# Side-chain swaps in a nanobody against antibiotic biosynthesis monooxygenase

The target is antibiotic biosynthesis monooxygenase from Gammaproteobacteria.

Target sequence: MLTIIARPTVDPTQLEKVKAAMLELVMQSRQEEGCLFYELHQDKQQSNRFVFVETWQNKALWKQHMEGEAIRTFNEKISGAIIGFELQEMTKIA

Starting nanobody, numbered sequentially along the chain: QVQLVESGGGLVQVGGSLRLSCVVSGSDFGLGWVGWYRQAPGKRREMVADITSSGRSRYAGSVKGRFTISRDNAKKTSYLQMNNVKPEDTGVYYCRLNFFLDYWGQGTQVTVSS

Modelled complex:
């Protein structure tokens, strides 16, 4: 099992557009093969900072998601509106 | 920091060939889509081709069958092989790396002459 933590920082002038696109991405991703868990969290103090928390059956199915149409559609909708991004691949240990 | 550097542009005769290269530094090249876009003066930047990290490629209809995109993940490089070029292929060609963040090169000029 693979855990993904993805941390986008959103251009605050485009926040509502990007948030809407992120919610669509969550709904589409939950239906994909190998997706066990897919959540979006918004920072309470810096509302333009978000965290995706994901669990995938394996890395191959996660790579399929990252190359898939849901991600591609999302990236096209929000082109230029993400101003920071970090991603961690993790193993759940507790 | 991520940098994309295009090279290989120049003057090419109608019907000729040219190979563009895009070297990526400062990023995990193994994720995301690498693309080539072009812009003629006074027009919008348009997609020419893109390719996934696993090698699945797409082409604009106007270049399909004439251009080939490839990538070498070990060298962090994308190539655009342009064959049988036409005057309408003239423009500035940009490399793009898209993985939530959007990175663009500075572009390389391709000029097709008759």

All structures and binding changes here are computed predictions, not laboratory measurements.

## 1. R58Y

The swap R58Y, in the binder's CDR2, is predicted to weaken binding. The original arginine rests against target R72 despite their shared positive charge. Tyrosine would remove that repulsion, but the variant cannot be placed reliably on the target, so its contacts offer no explanation. The starting design remains the current lead.

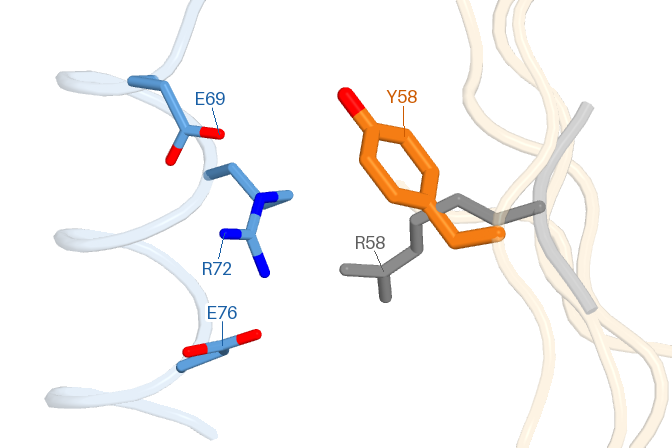
Binder swap R58Y near target E69, R72 and E76, with the old side chain in gray, the new one in orange and target residues in blue. These views use one predicted model apiece and draw its polar contacts as dashes; some don't hold up in repeat predictions, and the text doesn't count them.

## 2. T52Y

With T52Y in CDR2, predicted affinity increases. Threonine lies against target E67, and tyrosine keeps that contact while adding a hydrogen bond to the E67 backbone, probably through its longer reach.

Elsewhere, binder W33 trades target E67 for N75, and the backbone of binder F100 gains a hydrogen bond to N75. Binder S53 loses its bond to E67, and binder R58 stops resting on target R72. The benefit may come from this rearrangement as well as from the tyrosine's own bond. This variant becomes the current lead.

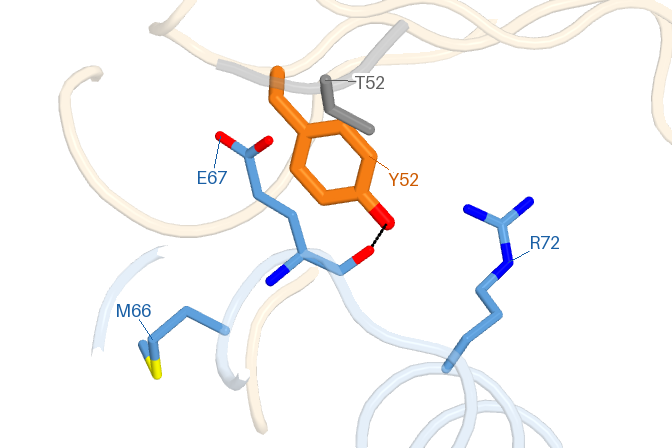
Binder swap T52Y with target M66, E67 and R72.

## 3. R58Y

R58Y, now made alongside Y52, underperforms in silico. The CDR2 tyrosine replaces a like-charge pairing with direct contact against target R72, and binder N98 gains a hydrogen bond to target N75. However, binder W33 parts from R72 and N75, and binder F100 loses its backbone bond to N75. Those losses may outweigh the local gain, and R58 stays.

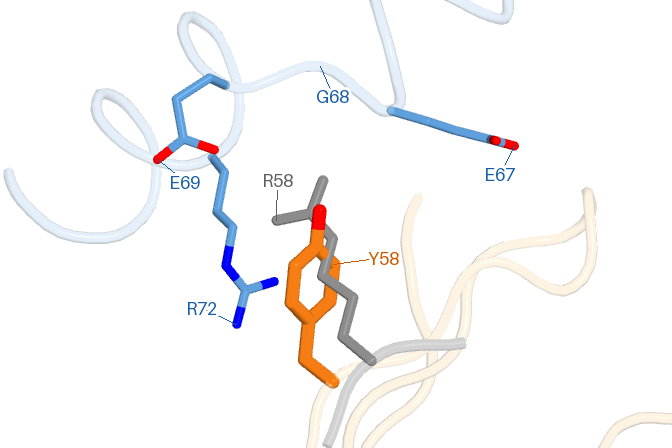
Binder swap R58Y beside target E67, G68, E69 and R72.

## 4. S54G

S54G in CDR2 is computed to be strongly unfavorable. Serine forms a hydrogen bond with target E67, whereas glycine has no side chain and only grazes it. Binder R58 regains contact with target R72, while binder W33 loses target N75. A hydroxyl is a good donor for a carboxylate, and its removal likely explains much of the drop, perhaps along with a more flexible loop. The current lead keeps S54.

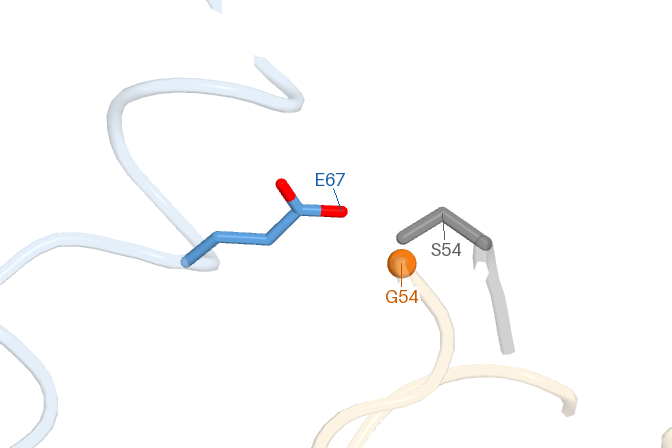
Binder swap S54G next to target E67.

## 5. F99V

The CDR3 variant F99V is a poorer predicted binder. Phenylalanine spans a hydrophobic patch formed by target M66, F85 and L87, while valine makes only faint contact with F85. Binder F100 picks up target I71 but loses its backbone bond to target N75, and binder W33 also leaves N75. Valine is hydrophobic but appears too short to cover this surface, and F99 is retained.

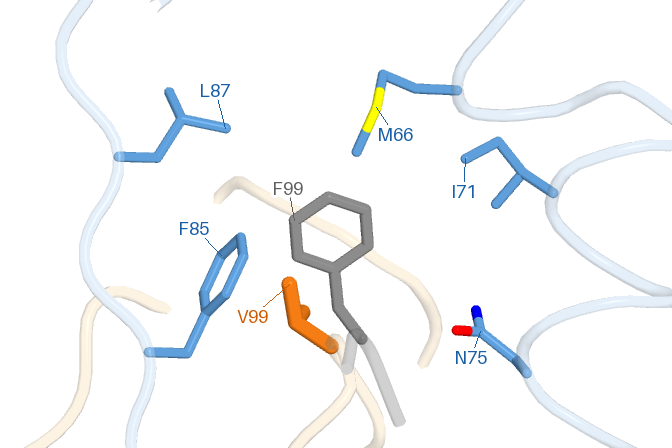
Binder swap F99V among target M66, I71, N75, F85 and L87.

## 6. N98T

N98T in CDR3 is predicted to strengthen binding. In the current lead, the asparagine hardly meets target N75. Threonine settles against it, and binder R58 comes back into contact with target R72. A compact, branched side chain that is still polar may fit more closely beside the N75 amide. The current lead now carries T52Y+N98T.

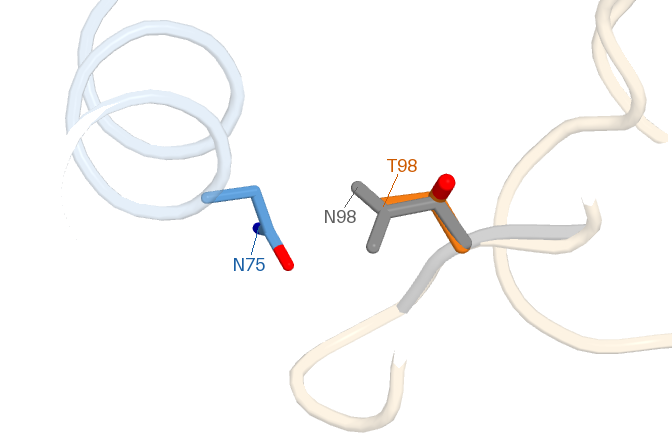
Binder swap N98T beside target N75.

## 7. R58Y

When R58Y is added to T52Y+N98T, predicted affinity decreases. Both side chains lie against target R72, and tyrosine removes the like-charge pairing without changing contacts elsewhere, so the contacts do not explain the loss.

Tyrosine has now fallen short on different backgrounds. One possibility is that a positive charge at this CDR2 position suits nearby acidic target residues such as E69. The current lead is unchanged.

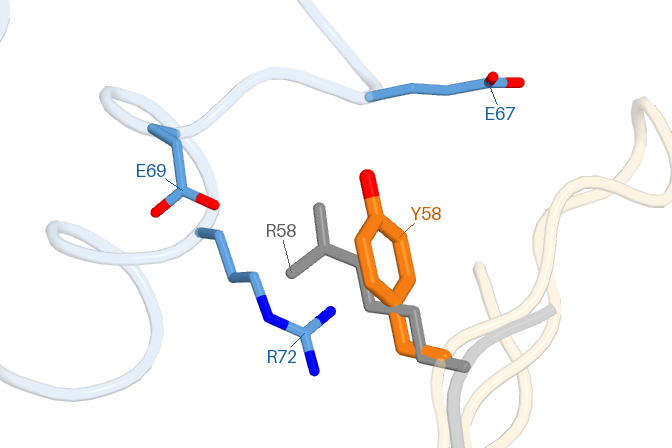
Binder swap R58Y with target E67, E69 and R72.

## 8. Y52S

Y52S in CDR2 gives a much poorer predicted binder. In the current lead, tyrosine touches target E67 and forms a hydrogen bond with target R72. Serine keeps only the E67 contact. Binder W33 shifts from target N75 to E67, and binder F100 loses both its contact with target P8 and its backbone bond to N75. A hydroxyl on so short a side chain apparently cannot stand in for tyrosine, which stays.

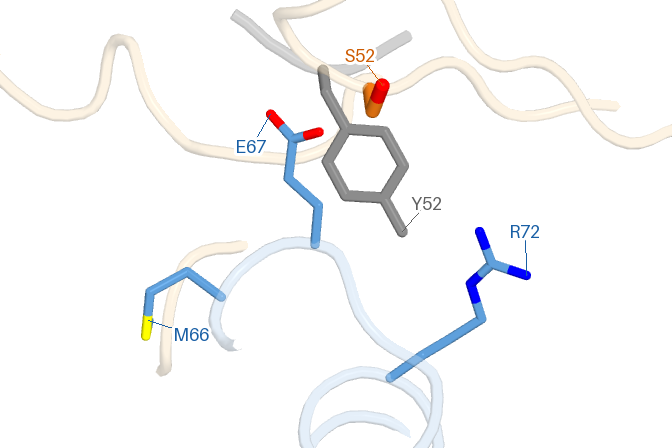
Binder swap Y52S near target M66, E67 and R72.

## 9. L101I

L101I in CDR3 is computed to be unfavorable. Leucine lies along target I82, I83, G84 and F85, where a loop runs into a strand. Isoleucine misses I83, and neighboring binder F100 gives up target P8 and F52 while gaining I71. The isomers are equal in size, which suggests that branching closer to the backbone fits this surface less well. The current lead keeps L101.

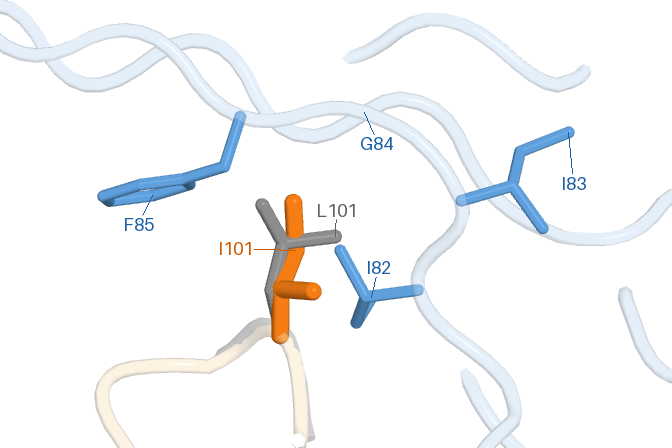
Binder swap L101I along target I82, I83, G84 and F85.

## 10. S54E

With S54E in CDR2, predicted affinity decreases sharply. The swap replaces a hydrogen-bond donor to target E67 with a longer, negatively charged side chain. No dependable binding arrangement emerges, so repulsion from E67 is only a chemical inference. Together with the glycine result, it points to a need for the serine hydroxyl, and S54 remains.

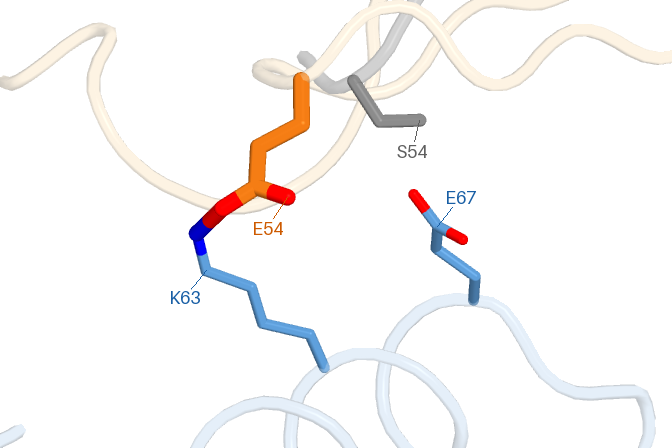
Binder swap S54E near target K63 and E67.

## 11. Y52A

The CDR2 variant Y52A underperforms by a wide margin in silico. Alanine still touches target E67 but cannot form tyrosine's hydrogen bond to target R72. As with serine, binder W33 moves from target N75 to E67, and binder F100 loses its backbone bond to N75. This reverses changes that arrived with T52Y, suggesting that tyrosine helps arrange the wider interface. The swap is dropped.

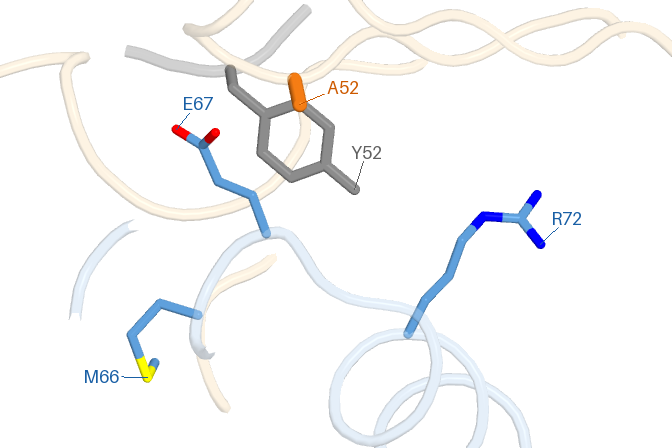
Binder swap Y52A with target M66, E67 and R72.

## 12. D50R

D50R in CDR2 is predicted to weaken binding greatly. Aspartate forms a salt bridge with target R72, and arginine puts a positive charge in its place. The variant's position on the target is too uncertain for contacts to be read, but turning attraction into repulsion is a plausible cause. D50 stays in the current lead.

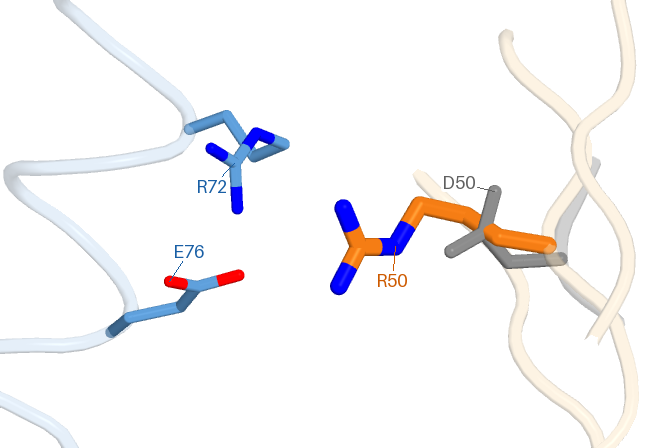
Binder swap D50R near target R72 and E76.

## 13. L101S

L101S in CDR3 is computed to be highly unfavorable. Where leucine covers the target stretch from I82 to F85, serine merely brushes I82 and F85. Binder R96 loses its hydrogen bond to target S79, and binder F100 loses target P8 and F52, although binder Y52 regains its bond to the backbone of target E67.

A small polar residue probably leaves this nonpolar surface poorly covered, which would explain why it costs more than isoleucine. Leucine is retained.

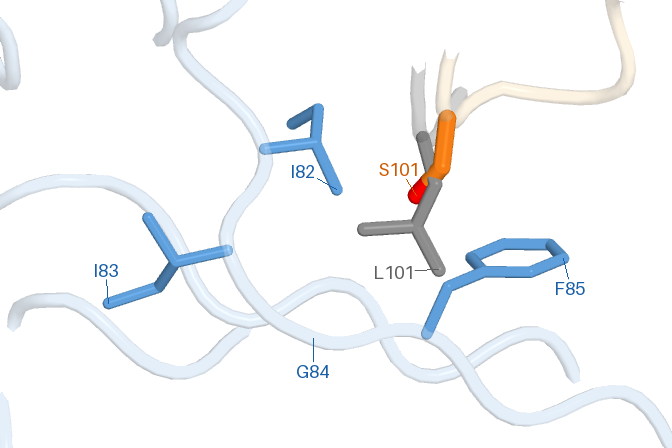
Binder swap L101S along target I82, I83, G84 and F85.

## 14. Y52H

The swap Y52H in CDR2 yields a far poorer predicted binder. Tyrosine contacts target E67 and bonds to target R72, but the histidine variant has no trustworthy modelled complex to compare. Histidine is aromatic and polar, yet shorter. Given the results for threonine, serine and alanine, the position seems to favor tyrosine's combination of bulk and a far-reaching hydroxyl. The current lead keeps Y52.

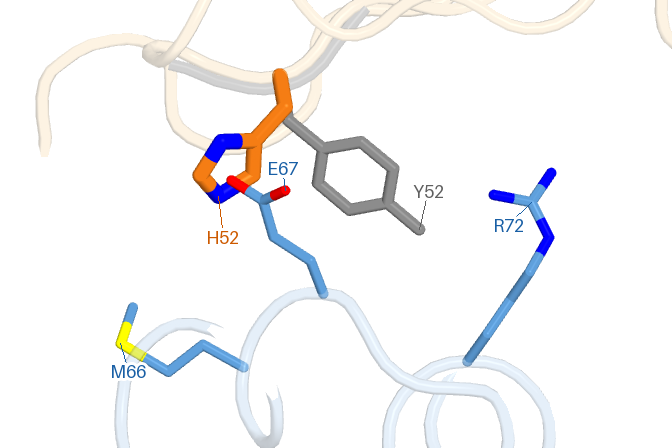
Binder swap Y52H, with the variant laid onto the earlier design's pose, beside target M66, E67 and R72.

## 15. R56A

R56A in CDR2 brings a large decrease in predicted affinity. Arginine donates a hydrogen bond to the backbone of target E67, which alanine's methyl group cannot do. Losing that bond, or a positive charge near an acidic surface, may be responsible, although the variant's placement is too doubtful to tell. R56 is kept.

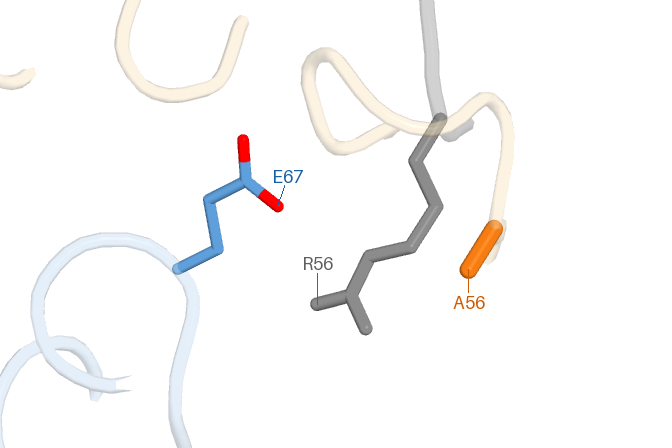
Binder swap R56A next to target E67.

## 16. D50E

D50E in CDR2 underperforms the current lead in silico. Glutamate preserves the negative charge but loses aspartate's salt bridge to target R72 and instead sits near the negative target E76. Binder T98 also loses contact with target N75. The extra methylene seems to carry the charge to a less suitable spot, so length appears to matter as well as sign. Aspartate remains.

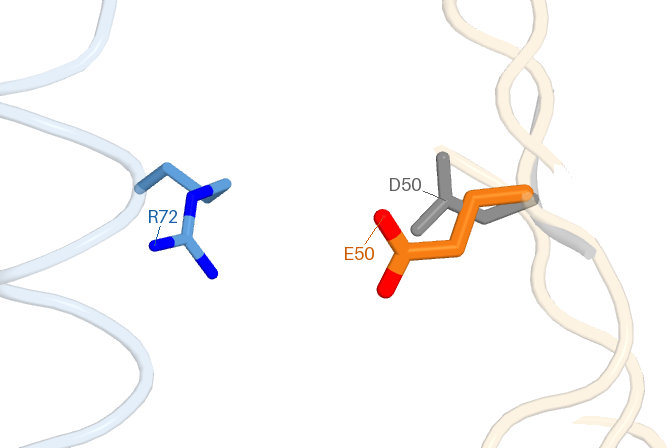
Binder swap D50E beside target R72.

## 17. D102E

D102E in CDR3 is computed to be favorable. Aspartate forms a hydrogen bond with target S79. Glutamate preserves it, lies against S79 and adds a hydrogen bond to the backbone of target G80. Here the extra methylene probably lets the carboxylate reach farther along the target loop, with no contacts lost elsewhere. E102 joins the current lead.

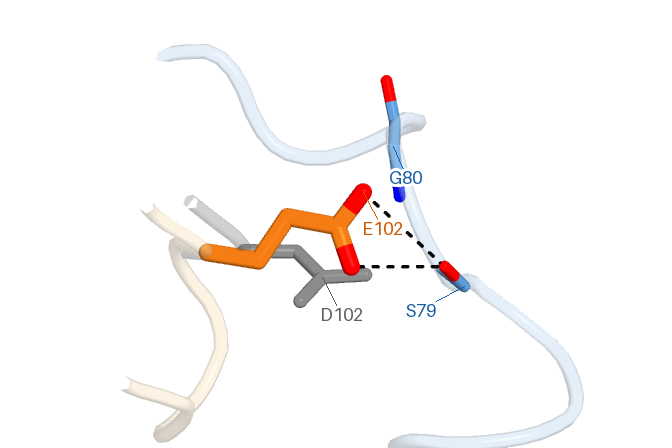
Binder swap D102E with target S79 and G80.

## 18. T98I

T98I in CDR3 is predicted to weaken binding. Both residues rest against target N75, and binder L31 even gains contact with target W62, so the contacts give no clear reason. Threonine may beat both asparagine and isoleucine because it is smaller, with a hydroxyl that suits a polar neighbor. T98 stays.

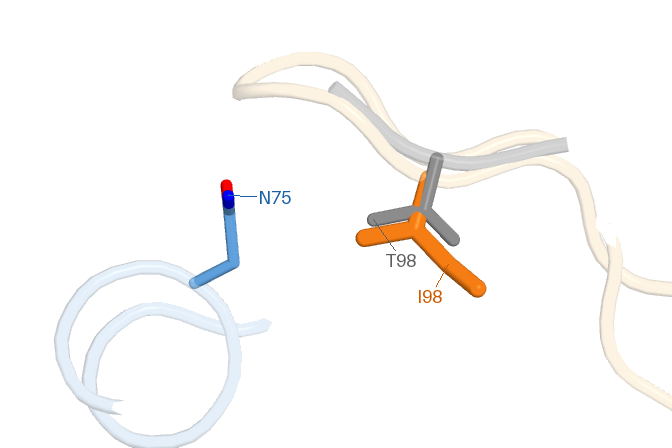
Binder swap T98I beside target N75.

## The final design

The best design overall carries T52Y+N98T+D102E. It is a far better predicted binder than the starting nanobody, though confidence in its modelled interface is only moderate.

Final sequence: QVQLVESGGGLVQVGGSLRLSCVVSGSDFGLGWVGWYRQAPGKRREMVADIYSSGRSRYAGSVKGRFTISRDNAKKTSYLQMNNVKPEDTGVYYCRLTFFLEYWGQGTQVTVSS

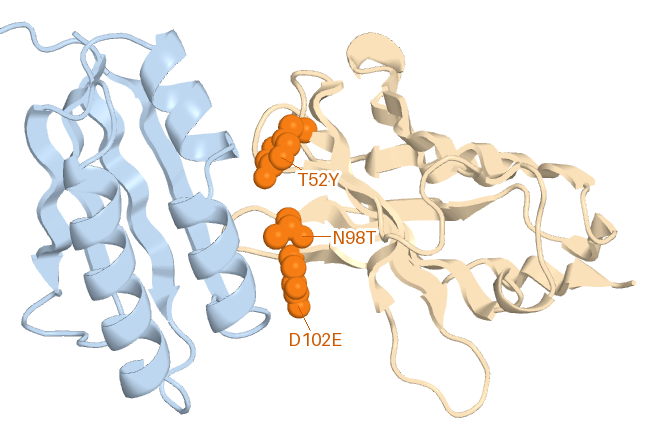
The whole final complex, with the target in pale blue, the binder in pale orange and the side chains that differ from the start as orange spheres.

## What this target wants from a binder

At the target's charged helical surface, the predictions favor precisely placed polar groups from CDR2. Binder D50 pairs with target R72, and both reversing its charge and lengthening it are disfavored. Target E67 is met by a large tyrosine at binder position 52, a small hydroxyl donor at 54 and an arginine at 56. Arginine is also preferred over tyrosine at 58, where it forms a salt bridge with target E69 in the final model despite lying close to R72.

At the target's hydrophobic surface, the predictions favor large nonpolar side chains from CDR3. In the final model, binder F99 covers target M66, I71 and F85, and binder L101 follows target I82 through F85. Binder F100 contacts target P8, F52, F74, I82 and F85, though it is never swapped itself.

Around this patch, a compact threonine at binder position 98 suits target N75, and glutamate at 102 reaches target S79 and G80. Binder W33, against target R72 and N75, and binder R96, bonded to S79, also take part but are untested.

The predictions most strongly disfavor serine, alanine or histidine at binder position 52, removal of the donors at 54 and 56, arginine at 50 and a small polar residue at 101. They also argue against shrinking F99 to valine or placing isoleucine at 98 or 101. Even conservative swaps need judging site by site, since aspartate to glutamate is computed to help at 102 and to hurt at 50.